Interviewer: The starting design is a nanobody with this sequence: DVQLVESGGGLVQPGGSLRLSCAASESIDDILALAWYRQGPGEQRELVAVITFFDQTAYADSVKGRFTISRDNAKNMVYLLMSNLRPEDTAVYYCNRFLGSPWGQGTQVTVSS

Its target is the Transcriptional regulator TetR C-terminal Firmicutes type domain-containing protein from Dubosiella newyorkensis: MESMMTYESNQKMIAKMTELYGLDTENCKDILMRSCLFLLGIGTMICENHFSYTDEQISQMMKQTVADLVQGAKRRSI

Modelled complex:
Amino acid sequence: MESMMTYESNQKMIAKMTELYGLDTENCKDILMRSCLFLLGIGTMICENHFSYTDEQISQMMKQTVADLVQGAKRRSI
Amino acid sequence: DVQLVESGGGLVQPGGSLRLSCAASESIDDILALAWYRQGPGEQRELVAVITFFDQTAYADSVKGRFTISRDNAKNMVYLLMSNLRPEDTAVYYCNRFLGSPWGQGTQVTVSS
């Protein structure tokens, strides 16, 4: 999955996420990957003209998605 | 907020190539997705390409196989390599965080004989 070029960026992002959310590194890695896949899905749908949501609606969807992922991870870590 | 400045546009003949550059004012290491957009005369701005934190990409059908988005985190740069350019690619090109604002001034690409 990770290349030498992305390893240091992953470490910086994961460290920020563990501090912000109070989650372990494995949960934060999972959230990061799922967040990126969600964004890629949105981008692909827009590129194929299959997406009618406004930028504000998409932003709200993204915020809610990340919040749900964090909340689920916190419940699993108890 | 990161500021993104586009450059590299110009006048090119059909079939030609250009590489657009986008310089960031701050580190782009932790930005989840970056994108190129374009806006032709009298048209709405459209998404051309997106690249994620993990270098996954998606492209508009009109540019697939001709355009390549890339990022260089060490240089805080995003690129759009455009090949086999066509008159319909004529537009102002913008770089931004995917779904982000505000917009820069863009860089003009004109494909004309």

How does the nanobody sit?

Designer: It covers a mostly hydrophobic, helical surface. Numbering each chain sequentially, without an antibody scheme, CDR1's D29 and D30 form salt bridges with target K12 and K16. CDR2's F53 and F54 gather around target L32, while CDR3's F98 and framework L47 cover the target helix from L39 to C47. All structures and binding effects here are model predictions, so experiments might show otherwise.

Interviewer: What happens with D29T+D30E+T52R?

Designer: Predicted affinity decreases sharply. The parent has those CDR1 salt bridges, plus T52 against target L40, but the mutant cannot be placed reliably. Losing a charge or forcing arginine against leucine could be responsible.

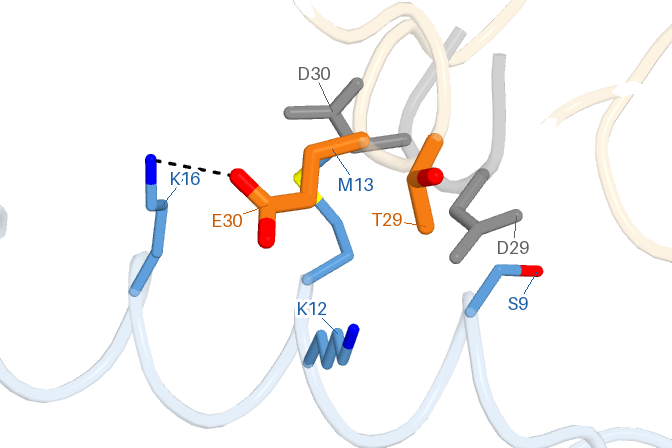
Binder D30E and D29T near target K12, M13 and K16, with old side chains gray, new ones orange and target residues blue. Dashes in these pictures mark polar contacts in a single prediction; the text counts only contacts that most of the models share.

Interviewer: And L32V+A58D+Y59N?

Designer: Again there is a large decrease in predicted affinity. In the parent, binder L32 meets target L39, while CDR2's A58 rests on target T44 and Y59 grazes target C47. No dependable pose emerges, so a penalty for burying aspartate is only a guess.

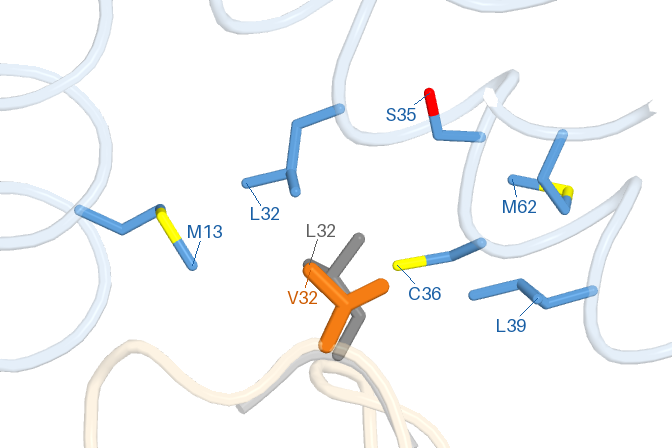
Binder L32V near target M13, C36 and L39.

Interviewer: What about T52Y+T57N+Y59R+L99Y?

Designer: Predicted affinity decreases. Binder Y52 adds a hydrogen bond to the target's L39 backbone, and CDR3's Y99 reaches beyond target I58 to S59 and M62. Binder positions 57 and 59 stay peripheral. However, binder L32 loses target L39 and binder L47 loses target G43, suggesting that the added bulk displaces existing packing.

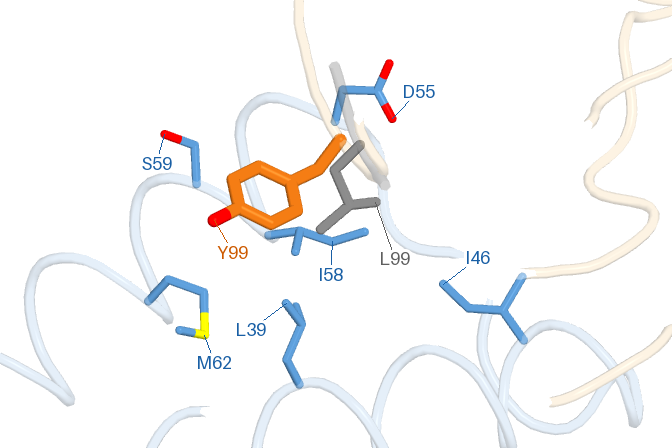
Binder L99Y near target L39, I58, S59 and M62.

Interviewer: How does Y59F+F98W+L99F fare?

Designer: It decreases predicted affinity. Binder F99 spreads further around target I58 than leucine does, and F59 stays marginal, but W98 lacks phenylalanine's contact with target I46. Tryptophan may fit that site less well, though this round doesn't isolate it.

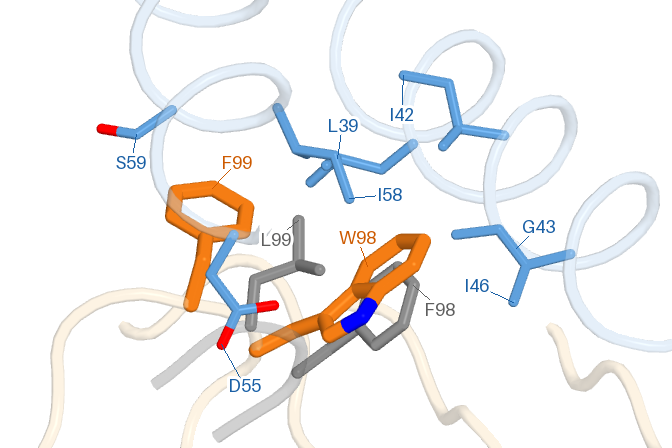
Binder F98W and L99F near target L39, I42, I46 and I58.

Interviewer: What does F53I do alone?

Designer: Predicted affinity decreases. The parent's ring lies against target S9, N10, M13 and L32, whereas isoleucine only skims that patch. Its branched shape seems a poor substitute, despite new contacts elsewhere.

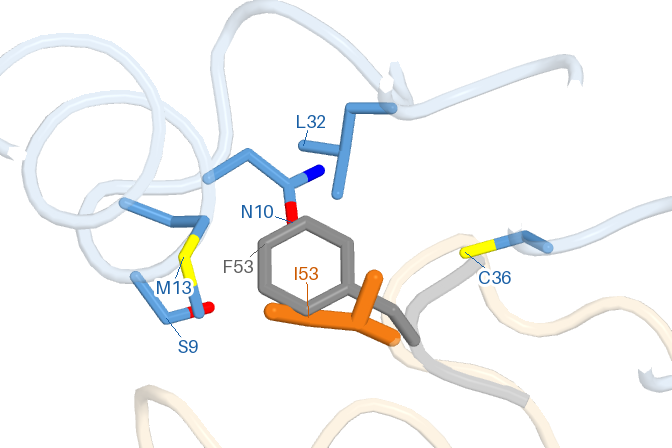
Binder F53I near target S9, N10, M13 and L32.

Interviewer: And V50K+F98L+L99I?

Designer: Predicted affinity decreases steeply. The parent's V50, in CDR2, lies just within reach of target G43, while F98 covers that helix and L99 meets target I58. The mutant has no trustworthy pose. Lysine beside a nonpolar patch and the missing ring are both plausible causes.

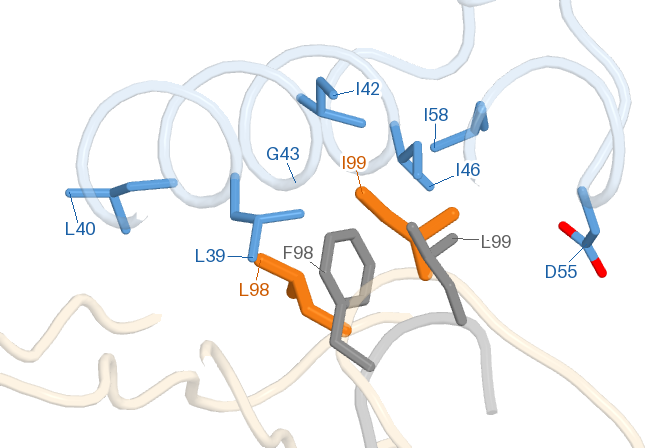
Binder F98L and L99I near target L39, G43, I46 and I58.

Interviewer: What comes of A33V+Q56M+S101G?

Designer: Predicted affinity is essentially unchanged, so the parent stays. CDR1's V33 sits more firmly on target L39, CDR2's M56 extends from target L40 to C36 and L37, and CDR3's position 101 makes no lasting contact either way. The extra packing brings no evident net benefit.

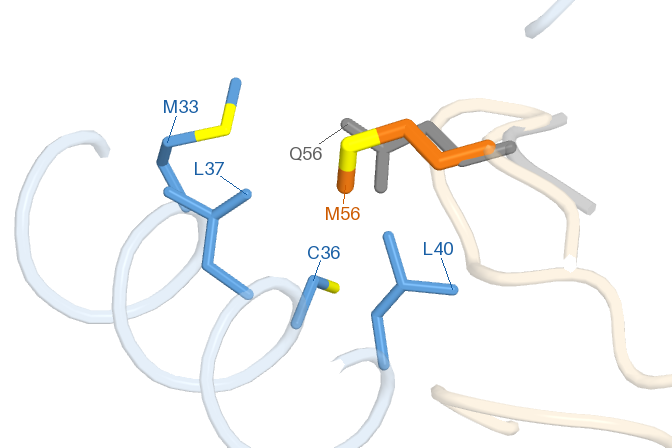
Binder Q56M near target C36, L37 and L40.

Interviewer: What about D29H+L32N+A33M, all in CDR1?

Designer: Here predicted affinity decreases. Binder H29 trades the salt bridge with target K12 for contact with S9. Binder N32 and M33 both meet target L39. The lost charge pair, or a polar amide against leucine, may account for the cost.

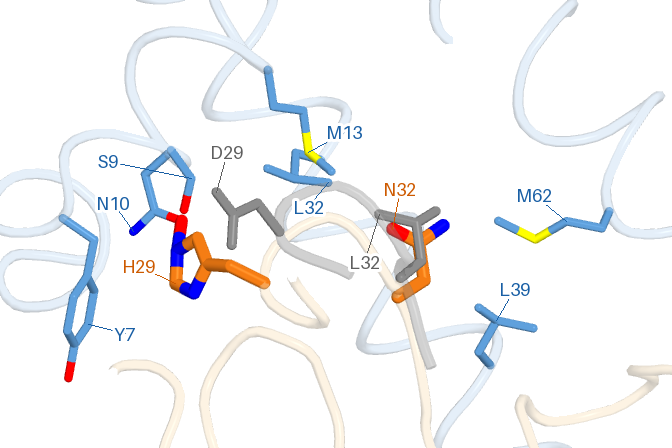
Binder L32N and D29H near target S9, M13 and L39.

Interviewer: And D30S+Q56M+A58S?

Designer: Predicted affinity holds about level. Binder S30 gives up the salt bridge to target K16, M56 again broadens its hydrophobic contact, and S58 adds a hydrogen bond to target T44. Gains and losses may cancel. The starting design remains the parent.

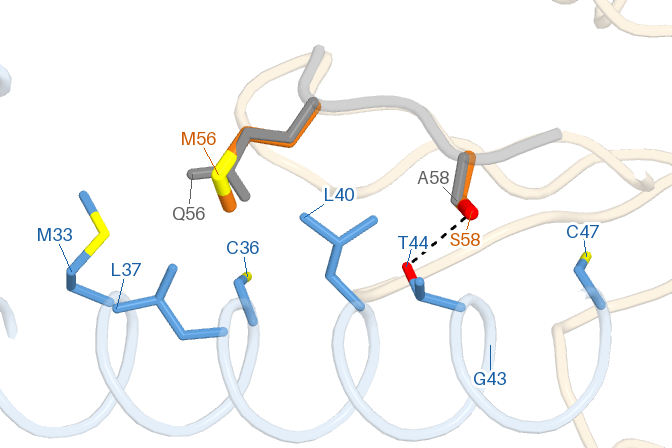
Binder Q56M and A58S near target C36, L37, L40 and T44.

Interviewer: How does D30Y do?

Designer: Predicted affinity increases, making this the new parent. Tyrosine sacrifices the salt bridge but lies along target K12, M13 and K16. Lysines have long hydrocarbon stems, so together with methionine they probably offer a good surface for a ring. Binder D29 also gains a hydrogen bond to target S9, and binder T52 reaches target C36.

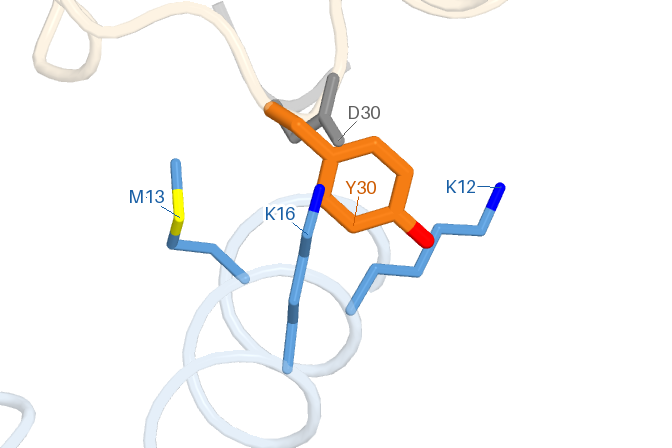
Binder D30Y near target K12, M13 and K16.

Interviewer: On that parent, what does T52I+F53I+A58L do?

Designer: It decreases predicted affinity. Binder I52 keeps threonine's partners, L58 shifts from target T44 to L40 and G43, and I53 retains only target M13. Hydrogen bonds to target S9 also disappear. F53I is a likely contributor, given its result alone.

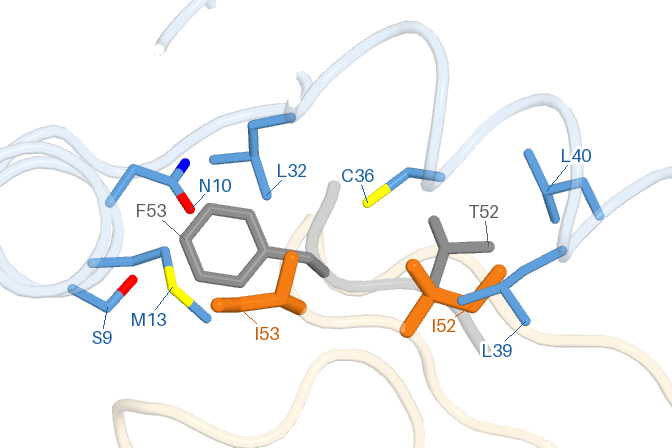
Binder F53I and T52I near target S9, M13, C36 and L40.

Interviewer: And the binder's L32I?

Designer: There is no appreciable change in predicted affinity. Isoleucine keeps target L39 and adds target L32, S35 and C36, yet seems to serve only about as well as leucine. The parent stays.

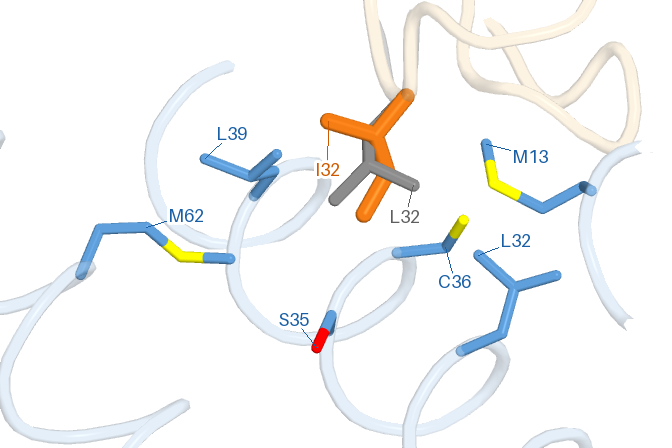
Binder L32I near target L32, S35, C36 and L39.

Interviewer: What about F53A+F54L+L99W?

Designer: Predicted affinity increases, and all three mutations carry forward. Binder A53 loses the ring's packing but hydrogen-bonds through its backbone to target N10. Binder L54 keeps target L32, M33 and C36. In CDR3, W99 adds target L39 and S59 to I58, which F98 now also reaches. Alanine may allow a backbone approach that isoleucine doesn't, or tryptophan may outweigh a loss there; the credit can't be divided.

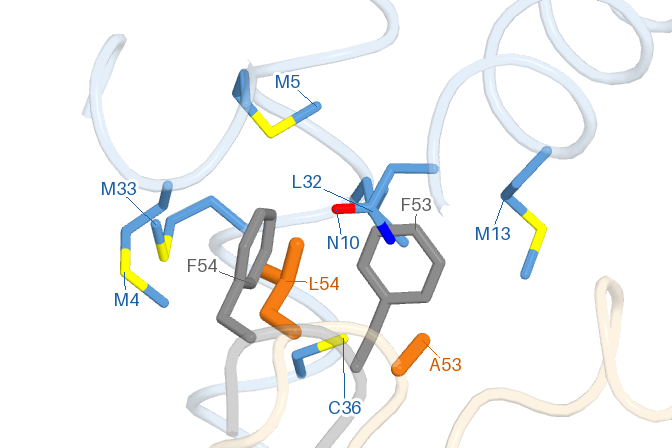
Binder F54L and F53A near target N10, L32, M33 and C36.

Interviewer: What does Q56M do by itself?

Designer: It leaves predicted affinity about the same and isn't kept. Glutamine rests on target L40, and methionine adds target M33, C36 and L37. The contacts don't explain why that hydrophobic match yields no gain.

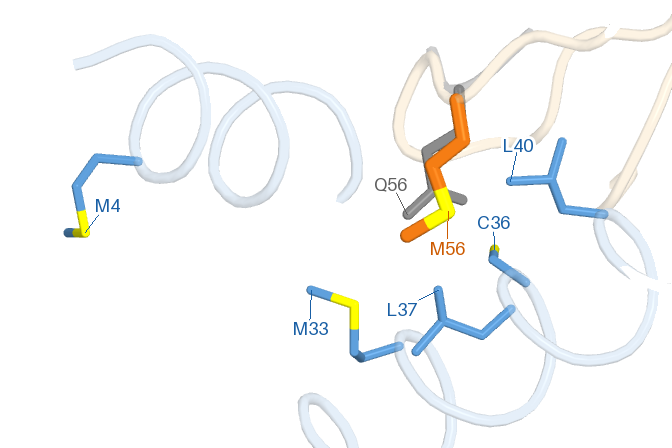
Binder Q56M near target M33, C36, L37 and L40.

Interviewer: And L32I+Q56M+A58V+S101G?

Designer: Predicted affinity increases, and this becomes the parent. Binder I32 exchanges target M13 and M62 for L32, S35 and C36, while M56 spreads as before. Binder V58 moves from target T44 to L40 and C47, and G101 brushes target D55. Valine suits those nonpolar neighbours, and the other mutations have appeared in neutral rounds, but A58V is never isolated, so the combination may matter.

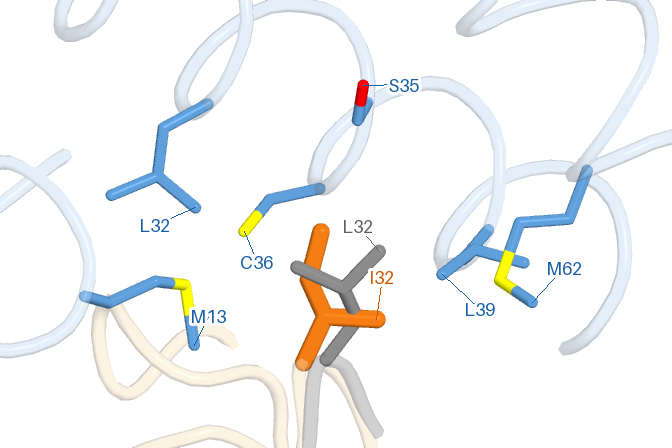
Binder L32I near target M13, L32, S35, C36, L39 and M62.

Interviewer: How about Y30D+A53L+D55E+W99L?

Designer: A large decrease in predicted affinity follows. Binder D30 regains its salt bridge with target K16 but loses tyrosine's packing. Binder L53 swaps the backbone bond to target N10 for contact with M13 and L32, L99 keeps only target I58, and E55 stays off the interface. Removing both aromatic surfaces probably contributes.

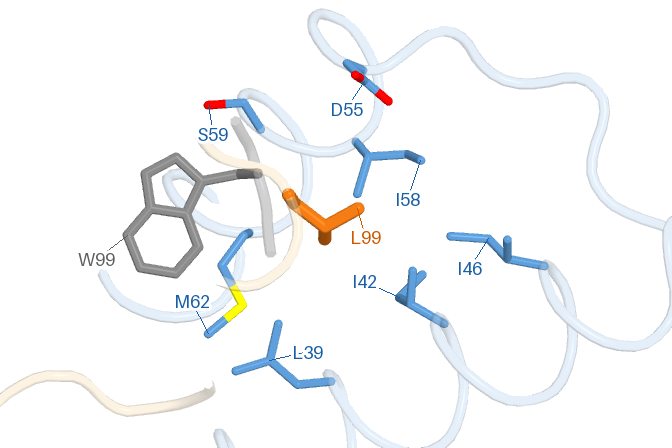
Binder W99L near target I58, S59 and M62.

Interviewer: What happens with D29Q+A33W+T57S?

Designer: Predicted affinity decreases greatly. Binder Q29 still touches target K12 but loses the salt bridge, and S57 remains marginal. Where alanine only grazes target L39, W33 presses on L39 and G43. Binder F98 loses target G43 and W99 loses target I58, suggesting that the new ring crowds CDR3.

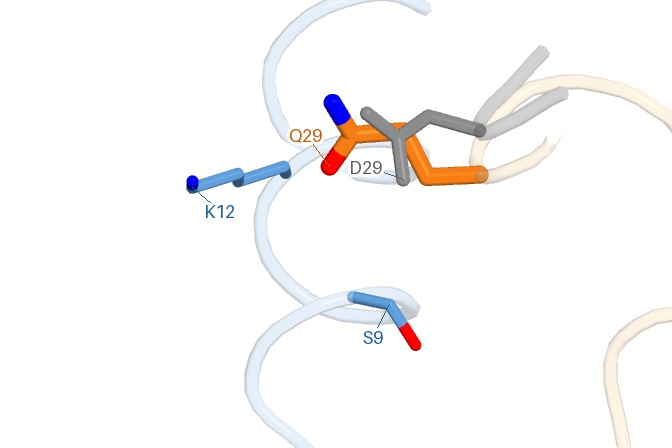
Binder D29Q near target S9 and K12.

Interviewer: And T52S+A53R+Y59F?

Designer: That decreases predicted affinity sharply. Binder S52 keeps target C36, and F59 stays peripheral. Binder R53 forms hydrogen bonds with target S9 and N10, but D29 and Y30 both lose their packing against target K12. The long arginine may gain its bonds at CDR1's expense.

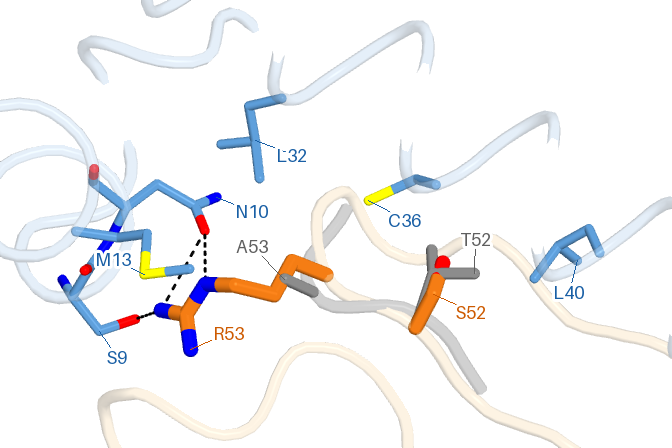
Binder A53R and T52S near target S9, N10, M13 and C36.

Interviewer: Which design is best overall?

Designer: The one carrying D30Y+L32I+F53A+F54L+Q56M+A58V+L99W+S101G, whose predicted affinity is far above the start's: DVQLVESGGGLVQPGGSLRLSCAASESIDYIIALAWYRQGPGEQRELVAVITALDMTVYADSVKGRFTISRDNAKNMVYLLMSNLRPEDTAVYYCNRFWGGPWGQGTQVTVSS

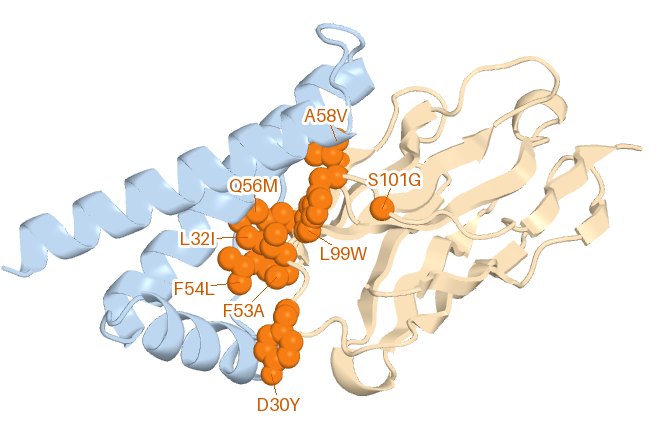
The whole final complex, with the target pale blue, the binder pale orange and side chains that differ from the start as orange spheres.

Interviewer: So what does this target want from a binder?

Designer: The predictions favor well-fitted hydrophobic coverage with a few polar anchors. The clearest single gain is tyrosine at binder position 30, across target K12, M13 and K16, beside an acidic D29 paired with K12. In CDR3, they favor F98 on the target helix from L39 to I46, alongside framework L47, and W99 on target I58, S59 and M62, although that evidence comes from combined mutations.

Moderately sized nonpolar side chains at binder positions 32, 54, 56 and 58 cover the target from L32 to C47. The favored combination also keeps binder positions 52 and 53 small, with threonine against target C36 and alanine's backbone bonded to target N10.

The predictions disfavor isoleucine at binder position 53. More tentatively, they argue against replacing D29 or F98, adding bulk at 33, or putting charges at 50, 52, 53 or 58. Extra contacts alone are a poor guide, especially when they displace existing ones.